Researcher: The target is an MBG domain-containing protein from Acinetobacter.

Target sequence: AGFTATGLVNGETESVLSDVTATVTAKDAGKYNNTVTGVDKNYELSFVDGSLDIAKAKATVTANSISTTYNGKDQTAAGFSATGLVNGETESVLSGVTATVTAKDAGKYTNTATGLDKNYELSFVDGALDIAKAKATVTANSVSTIYNGKDQTAA

Starting minibinder: SEEDQQEEDDIFDRYTQQLQQIQQRLQEASREGNEEQHRQLKQQMYQLYQQYDQEMDQHFDEMQRRSRERRRRRQ

This is the structural model for those sequences.
Amino acid sequence: AGFTATGLVNGETESVLSDVTATVTAKDAGKYNNTVTGVDKNYELSFVDGSLDIAKAKATVTANSISTTYNGKDQTAAGFSATGLVNGETESVLSGVTATVTAKDAGKYTNTATGLDKNYELSFVDGALDIAKAKATVTANSVSTIYNGKDQTAA
Amino acid sequence: SEEDQQEEDDIFDRYTQQLQQIQQRLQEASREGNEEQHRQLKQQMYQLYQQYDQEMDQHFDEMQRRSRERRRRRQ
């Protein structure tokens, strides 16, 4: 934000170029020109523009994990948490990031987050949906009967 | 400019859509226990992130170049 000049005479400094401005302001990551503009009564000015380069901040997105038990219905691990967000920003600024996995059967399923953000360079850590088997007891039927000379079955 | 912002948004949206498609396929591969497909899809996802970064960098460089050319033509 500002400028320097060469070719000034008689020990004059940049302050004599009171109508020259060079300022750029931006919030989002990106590359911006710092355009020099202005005129001067006594100098024929040539301008060399500068730049503002705002790099993405780095953040890590971790997909959520759930450990649960088979219940005969679809179950979901959804959502994510983030670290490395700046300026008090929360996960809500990462509106392009999604993470979800849904399953019914017992098993282990990966919850992979994906997404982009214009201001953050994102790294991703997988989560999981872990559905444990439910417990059941199977008891065979018992039959009490009397000899009759034929095959008899318990079922 | 509005045109530059629209181009930026178009790149962002295109890669977001492709990543969402891969995410759906990753979910299916996980449900099927298909570890090889899951690994291949992860590799494709990584390549898309790299391609997005490259394309967006090129867009910003072109945007700067056009801005500087417009200024020189006015001098």
């Amino acid at each position: 934000a500002g400028f320097t000049a060469t070719g000034l005479v008689n020990g004059e400094t940049e302050s004599v170029l009171s109508d020259v401005t060079a300022t750029v302001t931006a919030k989002d990551a990106g590359k911006y020109n710092n355009t020099v503009t202005g005129v001067d009564k006594n100098y024929e000015l040539s301008f060399v523009d500068g730049s503002l380069d705002i790099a993405k901040a780095k953040a890590t997105v971790t997909a959520n994990s759930i450990s649960t038990t088979y219940n005969g219905k679809d179950q979901t691990a959804a959502g994510f948490s983030a670290t490395g967000l700046v300026n008090g920003e929360t996960e809500s600024v990462l509106s392009g990031v999604t993470a979800t996995v849904t399953a019914k059967d017992a098993g282990k399923y990966t919850n992979t987050a994906t997404g982009l953000d214009k201001n953050y360079e994102l790294s991703f850590v997988d989560g999981a949906l872990d559905i444990a088997k439910a417990k059941a007891t199977v008891t065979a039927n018992s039959v009490s009967t009397i000899y009759n000379g034929k095959d008899q079955t318990a079922a | 400019s509005e045109e530059d912002q629209q181009e930026e948004d178009d790149i962002f949206d295109r890669y977001t859509q492709q990543l969402q498609q891969i995410q759906q396929r990753l979910q299916e591969a996980s449900r099927e226990g298909n570890e090889e497909q899951h690994r291949q899809l992860k590799q494709q996802m990584y390549q898309l992130y790299q391609q997005y970064d490259q394309e967006m960098d090129q867009h910003f460089d072109e945007m700067q170049r056009r801005s500087r050319e417009r200024r020189r033509r006015r001098q």

Modeller: All structures and binding effects here are inferred by computation, not measured.

Researcher: Binder Glu8 forms a salt bridge with target Lys118, and binder His38 rests against target Thr110. What do Glu8Ala and His38Arg together do to affinity?

Modeller: They reduce predicted affinity, so the starting design remains the template, the best design so far. Arg38 keeps the threonine contact and pairs with target Asp126, but Ala8 loses its bridge, and binder Gln23 and Gln27 lose hydrogen bonds. Neither mutation can be blamed alone.

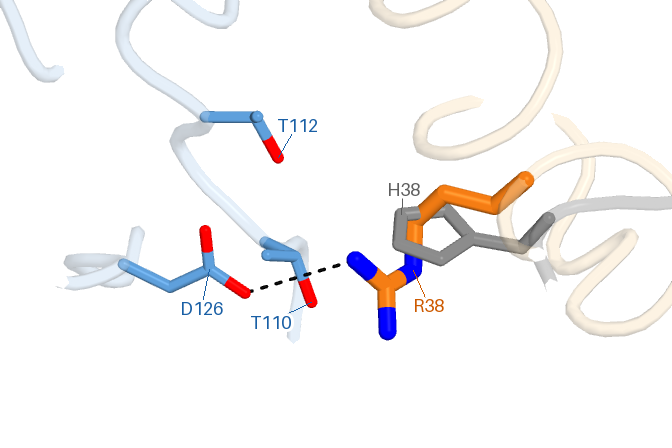
His38Arg beside target Thr110, Thr112 and Asp126, with the old side chain gray, the new one orange and target residues blue. Dashes in these pictures mark polar contacts in a single prediction; the description keeps to bonds found in a majority of the models.

Researcher: Binder Asp61 forms a salt bridge with target Lys31. Would the Asp61Asn mutant bind better or worse than the template?

Modeller: Neither; it is predicted to bind about the same, and the template stays. Asparagine hydrogen-bonds to that lysine, suggesting a neutral polar partner suffices.

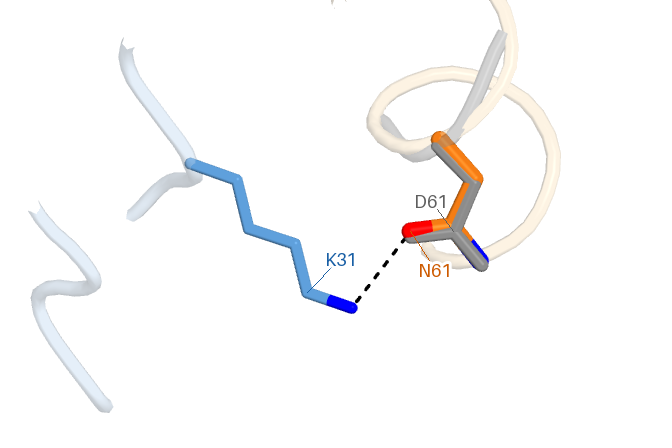
Asp61Asn beside target Lys31.

Researcher: Binder Phe60 lies against target Gly30 and Lys31. Does Phe60Arg weaken binding?

Modeller: Yes, in the prediction it does, so Phe60 stays. Arginine only grazes target Ala29, Gly30, Lys56 and Lys118. A flexible, positive side chain probably suits this lysine-flanked patch less than a flat ring.

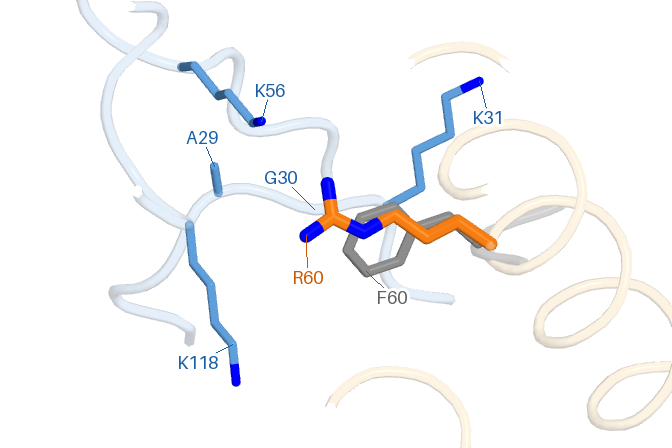
Phe60Arg with target Ala29, Gly30, Lys31, Lys56 and Lys118.

Researcher: Binder Tyr49 touches target Leu116 and Phe124 and hydrogen-bonds to the Gly115 backbone. What is the expected effect of Tyr49Val?

Modeller: Essentially no effect on binding is expected, and it is not adopted. Valine retains only Leu116. New contacts elsewhere, including a hydrogen bond from binder His38 to target Thr112, may compensate.

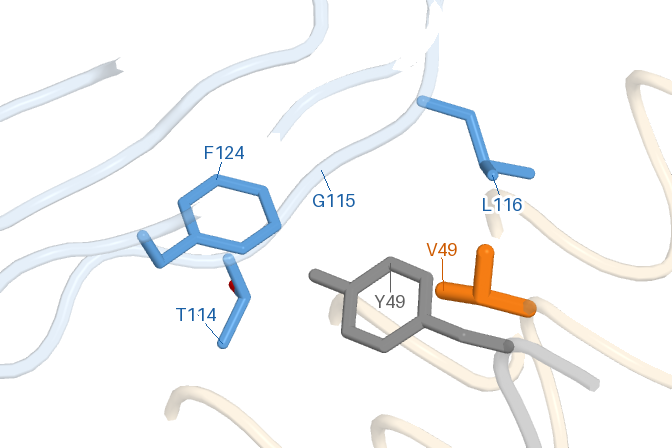
Tyr49Val with target Thr114, Gly115, Leu116 and Phe124.

Researcher: Binder Arg31 touches target Tyr109 and hydrogen-bonds to the Thr102 backbone, while binder Tyr52 contacts target Leu116. What do Arg31Gln and Tyr52Arg do to affinity?

Modeller: They lower computed affinity and are dropped. Gln31 keeps the backbone bond but leaves Tyr109. Arg52 still contacts Leu116 but sits near target Lys56, so charge repulsion may contribute, though the two mutations' effects cannot be separated.

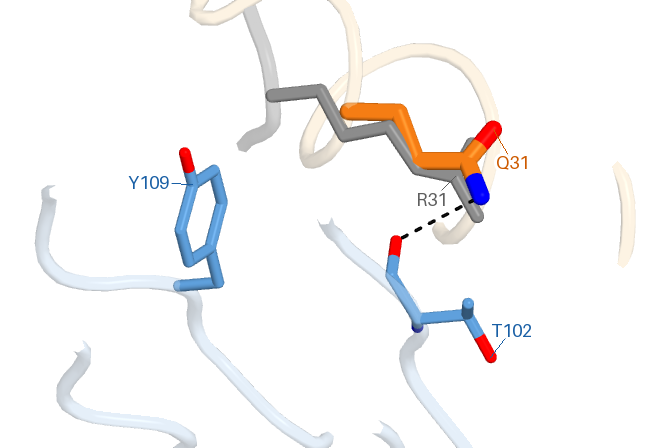
Arg31Gln beside target Thr102 and Tyr109.

Researcher: Binder Met63 skims target Lys31. Binder Gln64 lies against that lysine, and its backbone hydrogen-bonds to target Asn33. Would Met63Arg with Gln64Arg bind better or worse?

Modeller: Better, by prediction, and this mutant becomes the template. Arg64 runs along target Lys31, Tyr32 and Asn33, hydrogen-bonds to the Tyr32 backbone and forms a salt bridge with target Asp53. Arg63 has no lasting contact. That makes Arg64 a plausible contributor, but the gain belongs to the pair.

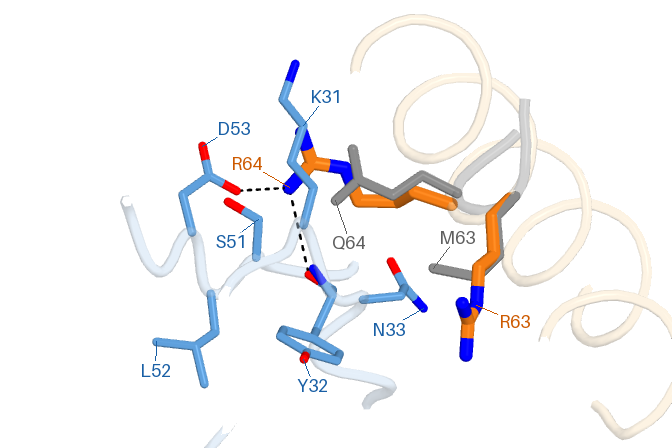
Gln64Arg and Met63Arg with target Lys31, Tyr32, Asn33 and Asp53.

Researcher: Binder Leu19 sits against target Leu116. Does Leu19Ala weaken binding?

Modeller: No, it strengthens predicted binding and joins the template. Alanine merely brushes target Thr114. Binder His38 gains a hydrogen bond to target Thr112, while binder Gln23 and Leu26 lose contacts. A smaller residue may let the helix settle differently, but the contacts do not clearly explain the gain.

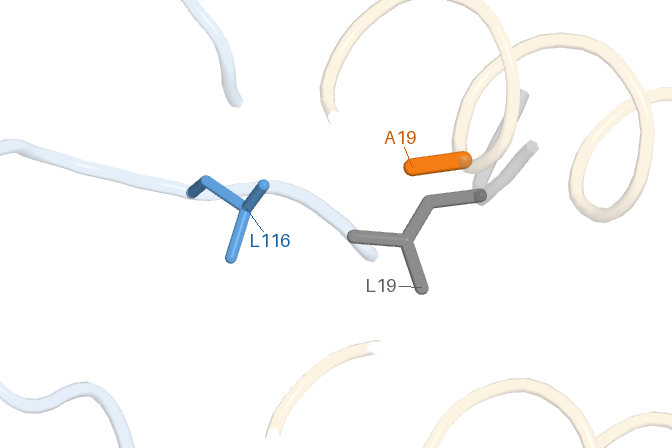
Leu19Ala beside target Leu116.

Researcher: Binder Tyr15 grazes target Leu116, and binder Ser30 hydrogen-bonds to the target's Thr110 backbone. Binder Asp53 pairs with target Lys56, and binder Phe60 covers target Gly30 and Lys31. What is expected from Tyr15Phe, Ser30Thr, Asp53Glu and Phe60Met together?

Modeller: They are expected to diminish binding, so none is kept. Phe15, Glu53 and Met60 retain their partners, but Thr30 trades the backbone bond for contact with target Tyr109. Binder Arg64 also loses its bond to target Tyr32. Those missing hydrogen bonds may matter, though no single mutation is isolated.

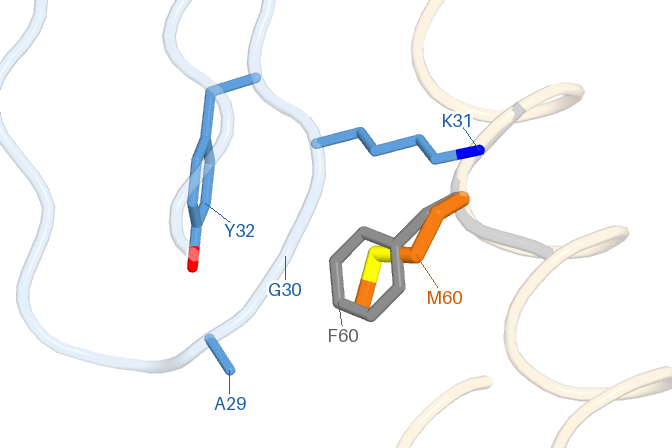
Phe60Met with target Ala29, Gly30, Lys31 and Tyr32.

Researcher: Binder Met45 now contacts target Thr114. What does Met45Phe do to affinity?

Modeller: It leaves modelled affinity about the same, and the template is unchanged. The ring spreads across target Thr114, Gly115 and Phe124, while binder Tyr49 moves its hydrogen bond from the target's Gly115 backbone to that of Leu122. Broader contact does not guarantee a gain.

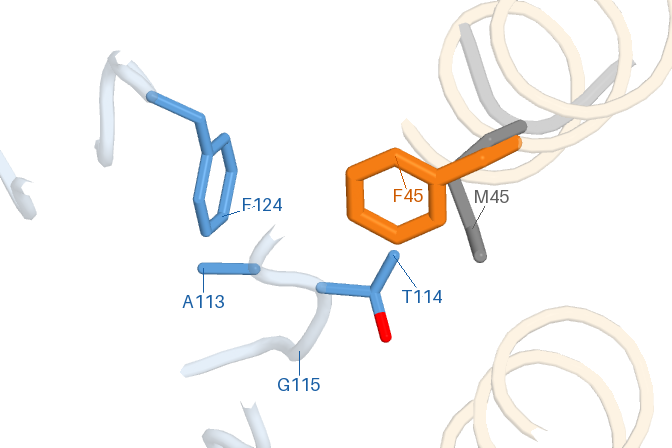
Met45Phe with target Ala113, Thr114, Gly115 and Phe124.

Researcher: Back at binder Phe60, over target Gly30 and Lys31, would the Phe60Leu mutant bind better or worse?

Modeller: Worse than the template, the prediction says, so it is dropped. Leucine keeps Lys31 but loses Gly30, and binder Arg64 loses its bond to the target's Tyr32 backbone. Hydrophobicity alone seems insufficient; a flat ring probably fits better over the backbone that glycine leaves exposed.

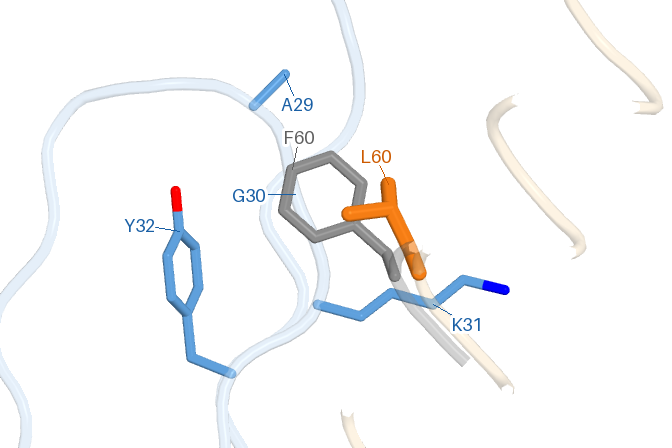
Phe60Leu with target Ala29, Gly30, Lys31 and Tyr32.

Researcher: Binder Gln23 hydrogen-bonds to target Thr114 and the backbones of Thr98 and Thr112, and binder Ser30 to the target's Thr110 backbone. Binder Leu26 skims target Thr112 and Thr114, as binder Arg63 does target Tyr32. Do Gln23Glu, Leu26Tyr, Ser30Asp and Arg63Val weaken binding?

Modeller: Yes, predicted binding is far weaker, and all are discarded. Tyr26 hydrogen-bonds to target Thr112, and Val63 has no stable contact. Glu23 and Asp30 lose the backbone bonds, and binder His38 loses its hold on target Thr110 and Thr112. Carboxylates cannot donate hydrogen bonds to backbone carbonyls, which may explain part of this combined loss.

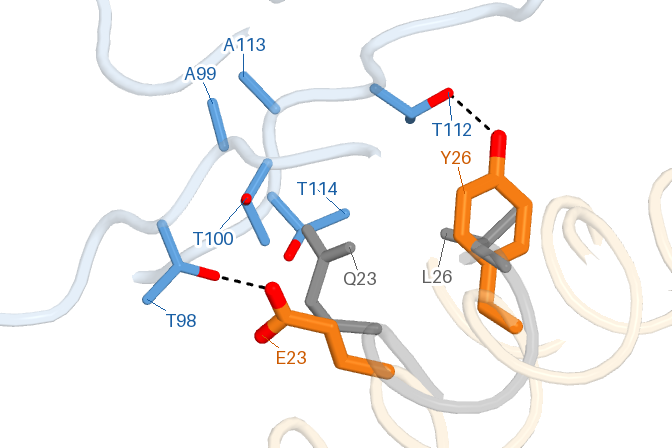
Gln23Glu and Leu26Tyr with target Thr98, Thr100, Thr112 and Thr114.

Researcher: Binder Phe12 rests on target Leu116, Asp117 and Lys118. What is the expected effect of Phe12Trp?

Modeller: It is expected to diminish binding, so Phe12 stays. Tryptophan touches the same residues, but binder Glu8 loses its packing against target Lys118, and binder Arg64 its bond to target Tyr32. The larger ring may shift how the binder sits.

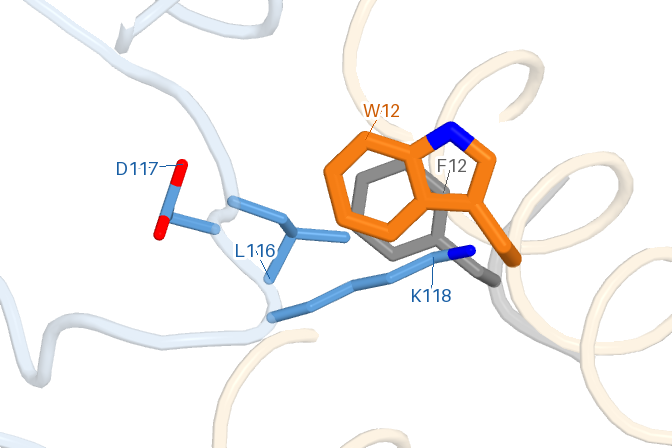
Phe12Trp with target Leu116, Asp117 and Lys118.

Researcher: Binder Arg64 contacts target Lys31 and Asn33, bonds to the Tyr32 backbone and pairs with target Asp53. What does Arg64Val do to affinity?

Modeller: Predicted affinity stays about level, and the template keeps arginine. Valine nestles against target Lys31 and Tyr32 without either polar interaction. The salt bridge therefore looks dispensable, which cautions against crediting it for the earlier gain.

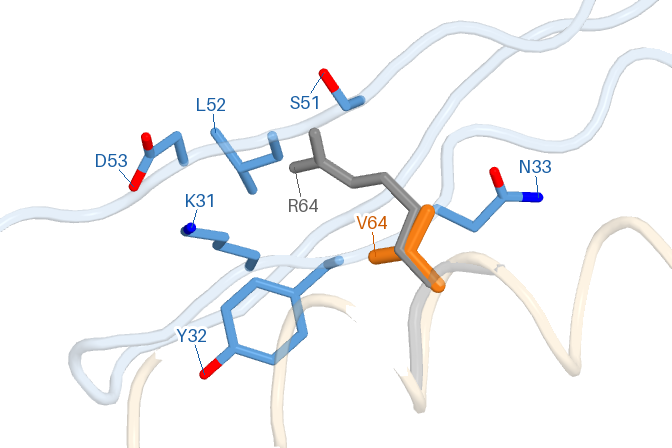
Arg64Val with target Lys31, Tyr32, Asn33 and Asp53.

Researcher: Binder Gln27 touches target Thr100, binder Met45 target Thr114, and binder Phe60 target Gly30 and Lys31. Binder His59 has no consistent partner. Would a mutant with Gln27Ala, Met45Phe, His59Leu and Phe60Tyr bind better or worse?

Modeller: Better, as computed, and it becomes the template. Ala27 meets target Val101, Phe45 spans target Thr114, Gly115 and Phe124, Tyr60 preserves the ring's contacts, and Leu59 stays unengaged. Binder Ala19 and Gln23 form new hydrogen bonds with target Thr114 and Thr100, respectively. Met45Phe alone is neutral, so the gain probably needs at least one of the other mutations.

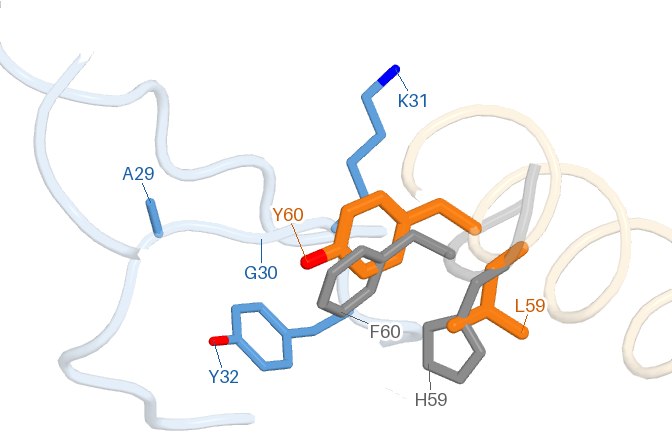
Phe60Tyr and His59Leu with target Ala29, Gly30, Lys31 and Tyr32.

Researcher: Binder Phe12 still lies across target Leu116, Asp117 and Lys118. Does Phe12Arg weaken binding?

Modeller: No, predicted binding looks unaffected, and the template stands. Arginine keeps only the Lys118 contact, placing like charges close together. The contacts do not explain why this is tolerated.

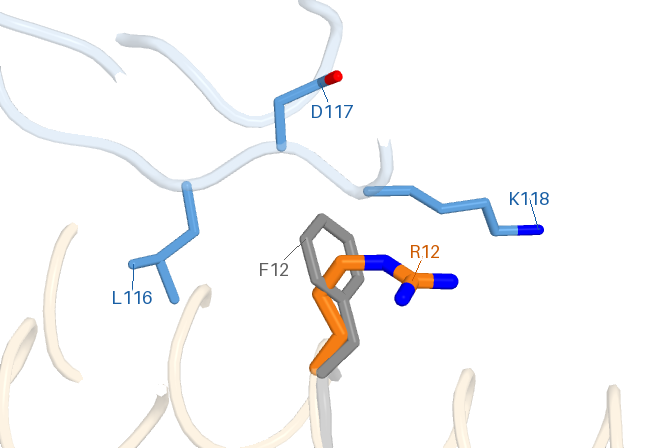
Phe12Arg with target Leu116, Asp117 and Lys118.

Researcher: Binder Phe45 covers target Thr114, Gly115 and Phe124. What is the expected effect of Phe45Tyr?

Modeller: Diminished binding is expected, so Phe45 stays. Tyrosine hydrogen-bonds to the Gly115 backbone, but binder Tyr49 loses packing against target Leu122 and Phe124, and binder Gln75 loses its bond to target Phe47. The added hydroxyl may disturb its neighbour more than the new bond repays.

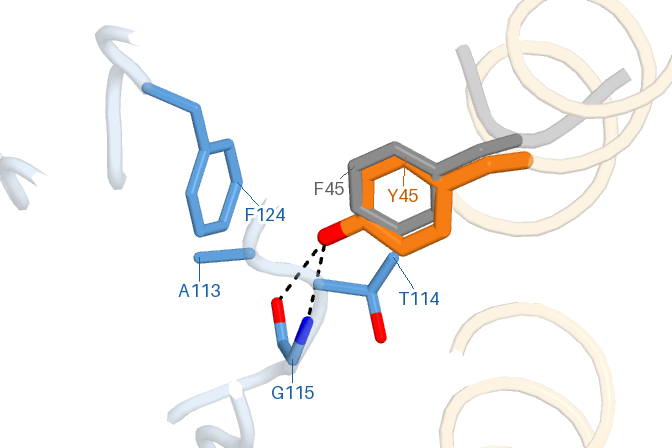
Phe45Tyr with target Ala113, Thr114, Gly115 and Phe124.

Researcher: Which design is best overall?

Modeller: The one carrying Leu19Ala, Gln27Ala, Met45Phe, His59Leu, Phe60Tyr, Met63Arg and Gln64Arg. It is predicted to bind far better than the start, with a confidently modelled interface.

Final sequence: SEEDQQEEDDIFDRYTQQAQQIQQRLAEASREGNEEQHRQLKQQFYQLYQQYDQEMDQLYDERRRRSRERRRRRQ

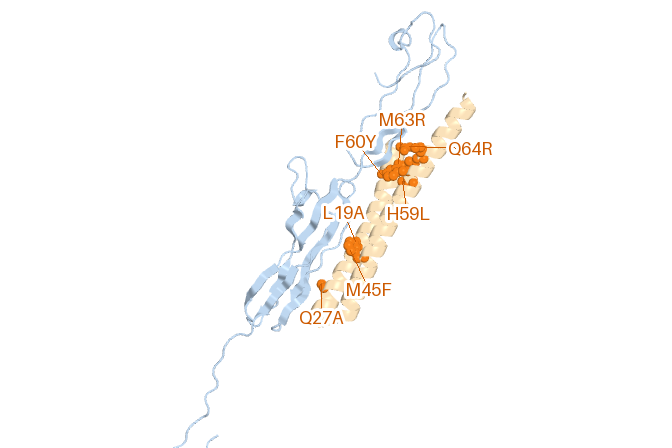
The final complex, with the target pale blue, the binder pale orange and side chains that differ from the start as orange spheres.

Researcher: What does this target want from a binder?

Modeller: The predictions favor an aromatic ring at binder position 60, over target Gly30 and Lys31, and alanine over leucine at 19. They also appear to favor neutral hydrogen-bond donors at 23 and 30, facing the target's threonine-rich stretch, although that evidence comes from combined mutations.

Binder rings at 12, 45, 49 and 52 cover the patch around target Leu116 and Phe124, while binder Asp9, Lys42, Asp53, Arg64 and Arg71 meet opposite charges. Some of these positions allow latitude: 12 accepts arginine, 45 methionine, and 49 and 64 valine.

The predictions argue against arginine or leucine at 60, tryptophan at 12 and tyrosine at 45. More tentatively, they disfavor acids at 23 and 30 and a positive charge at 52, near target Lys56.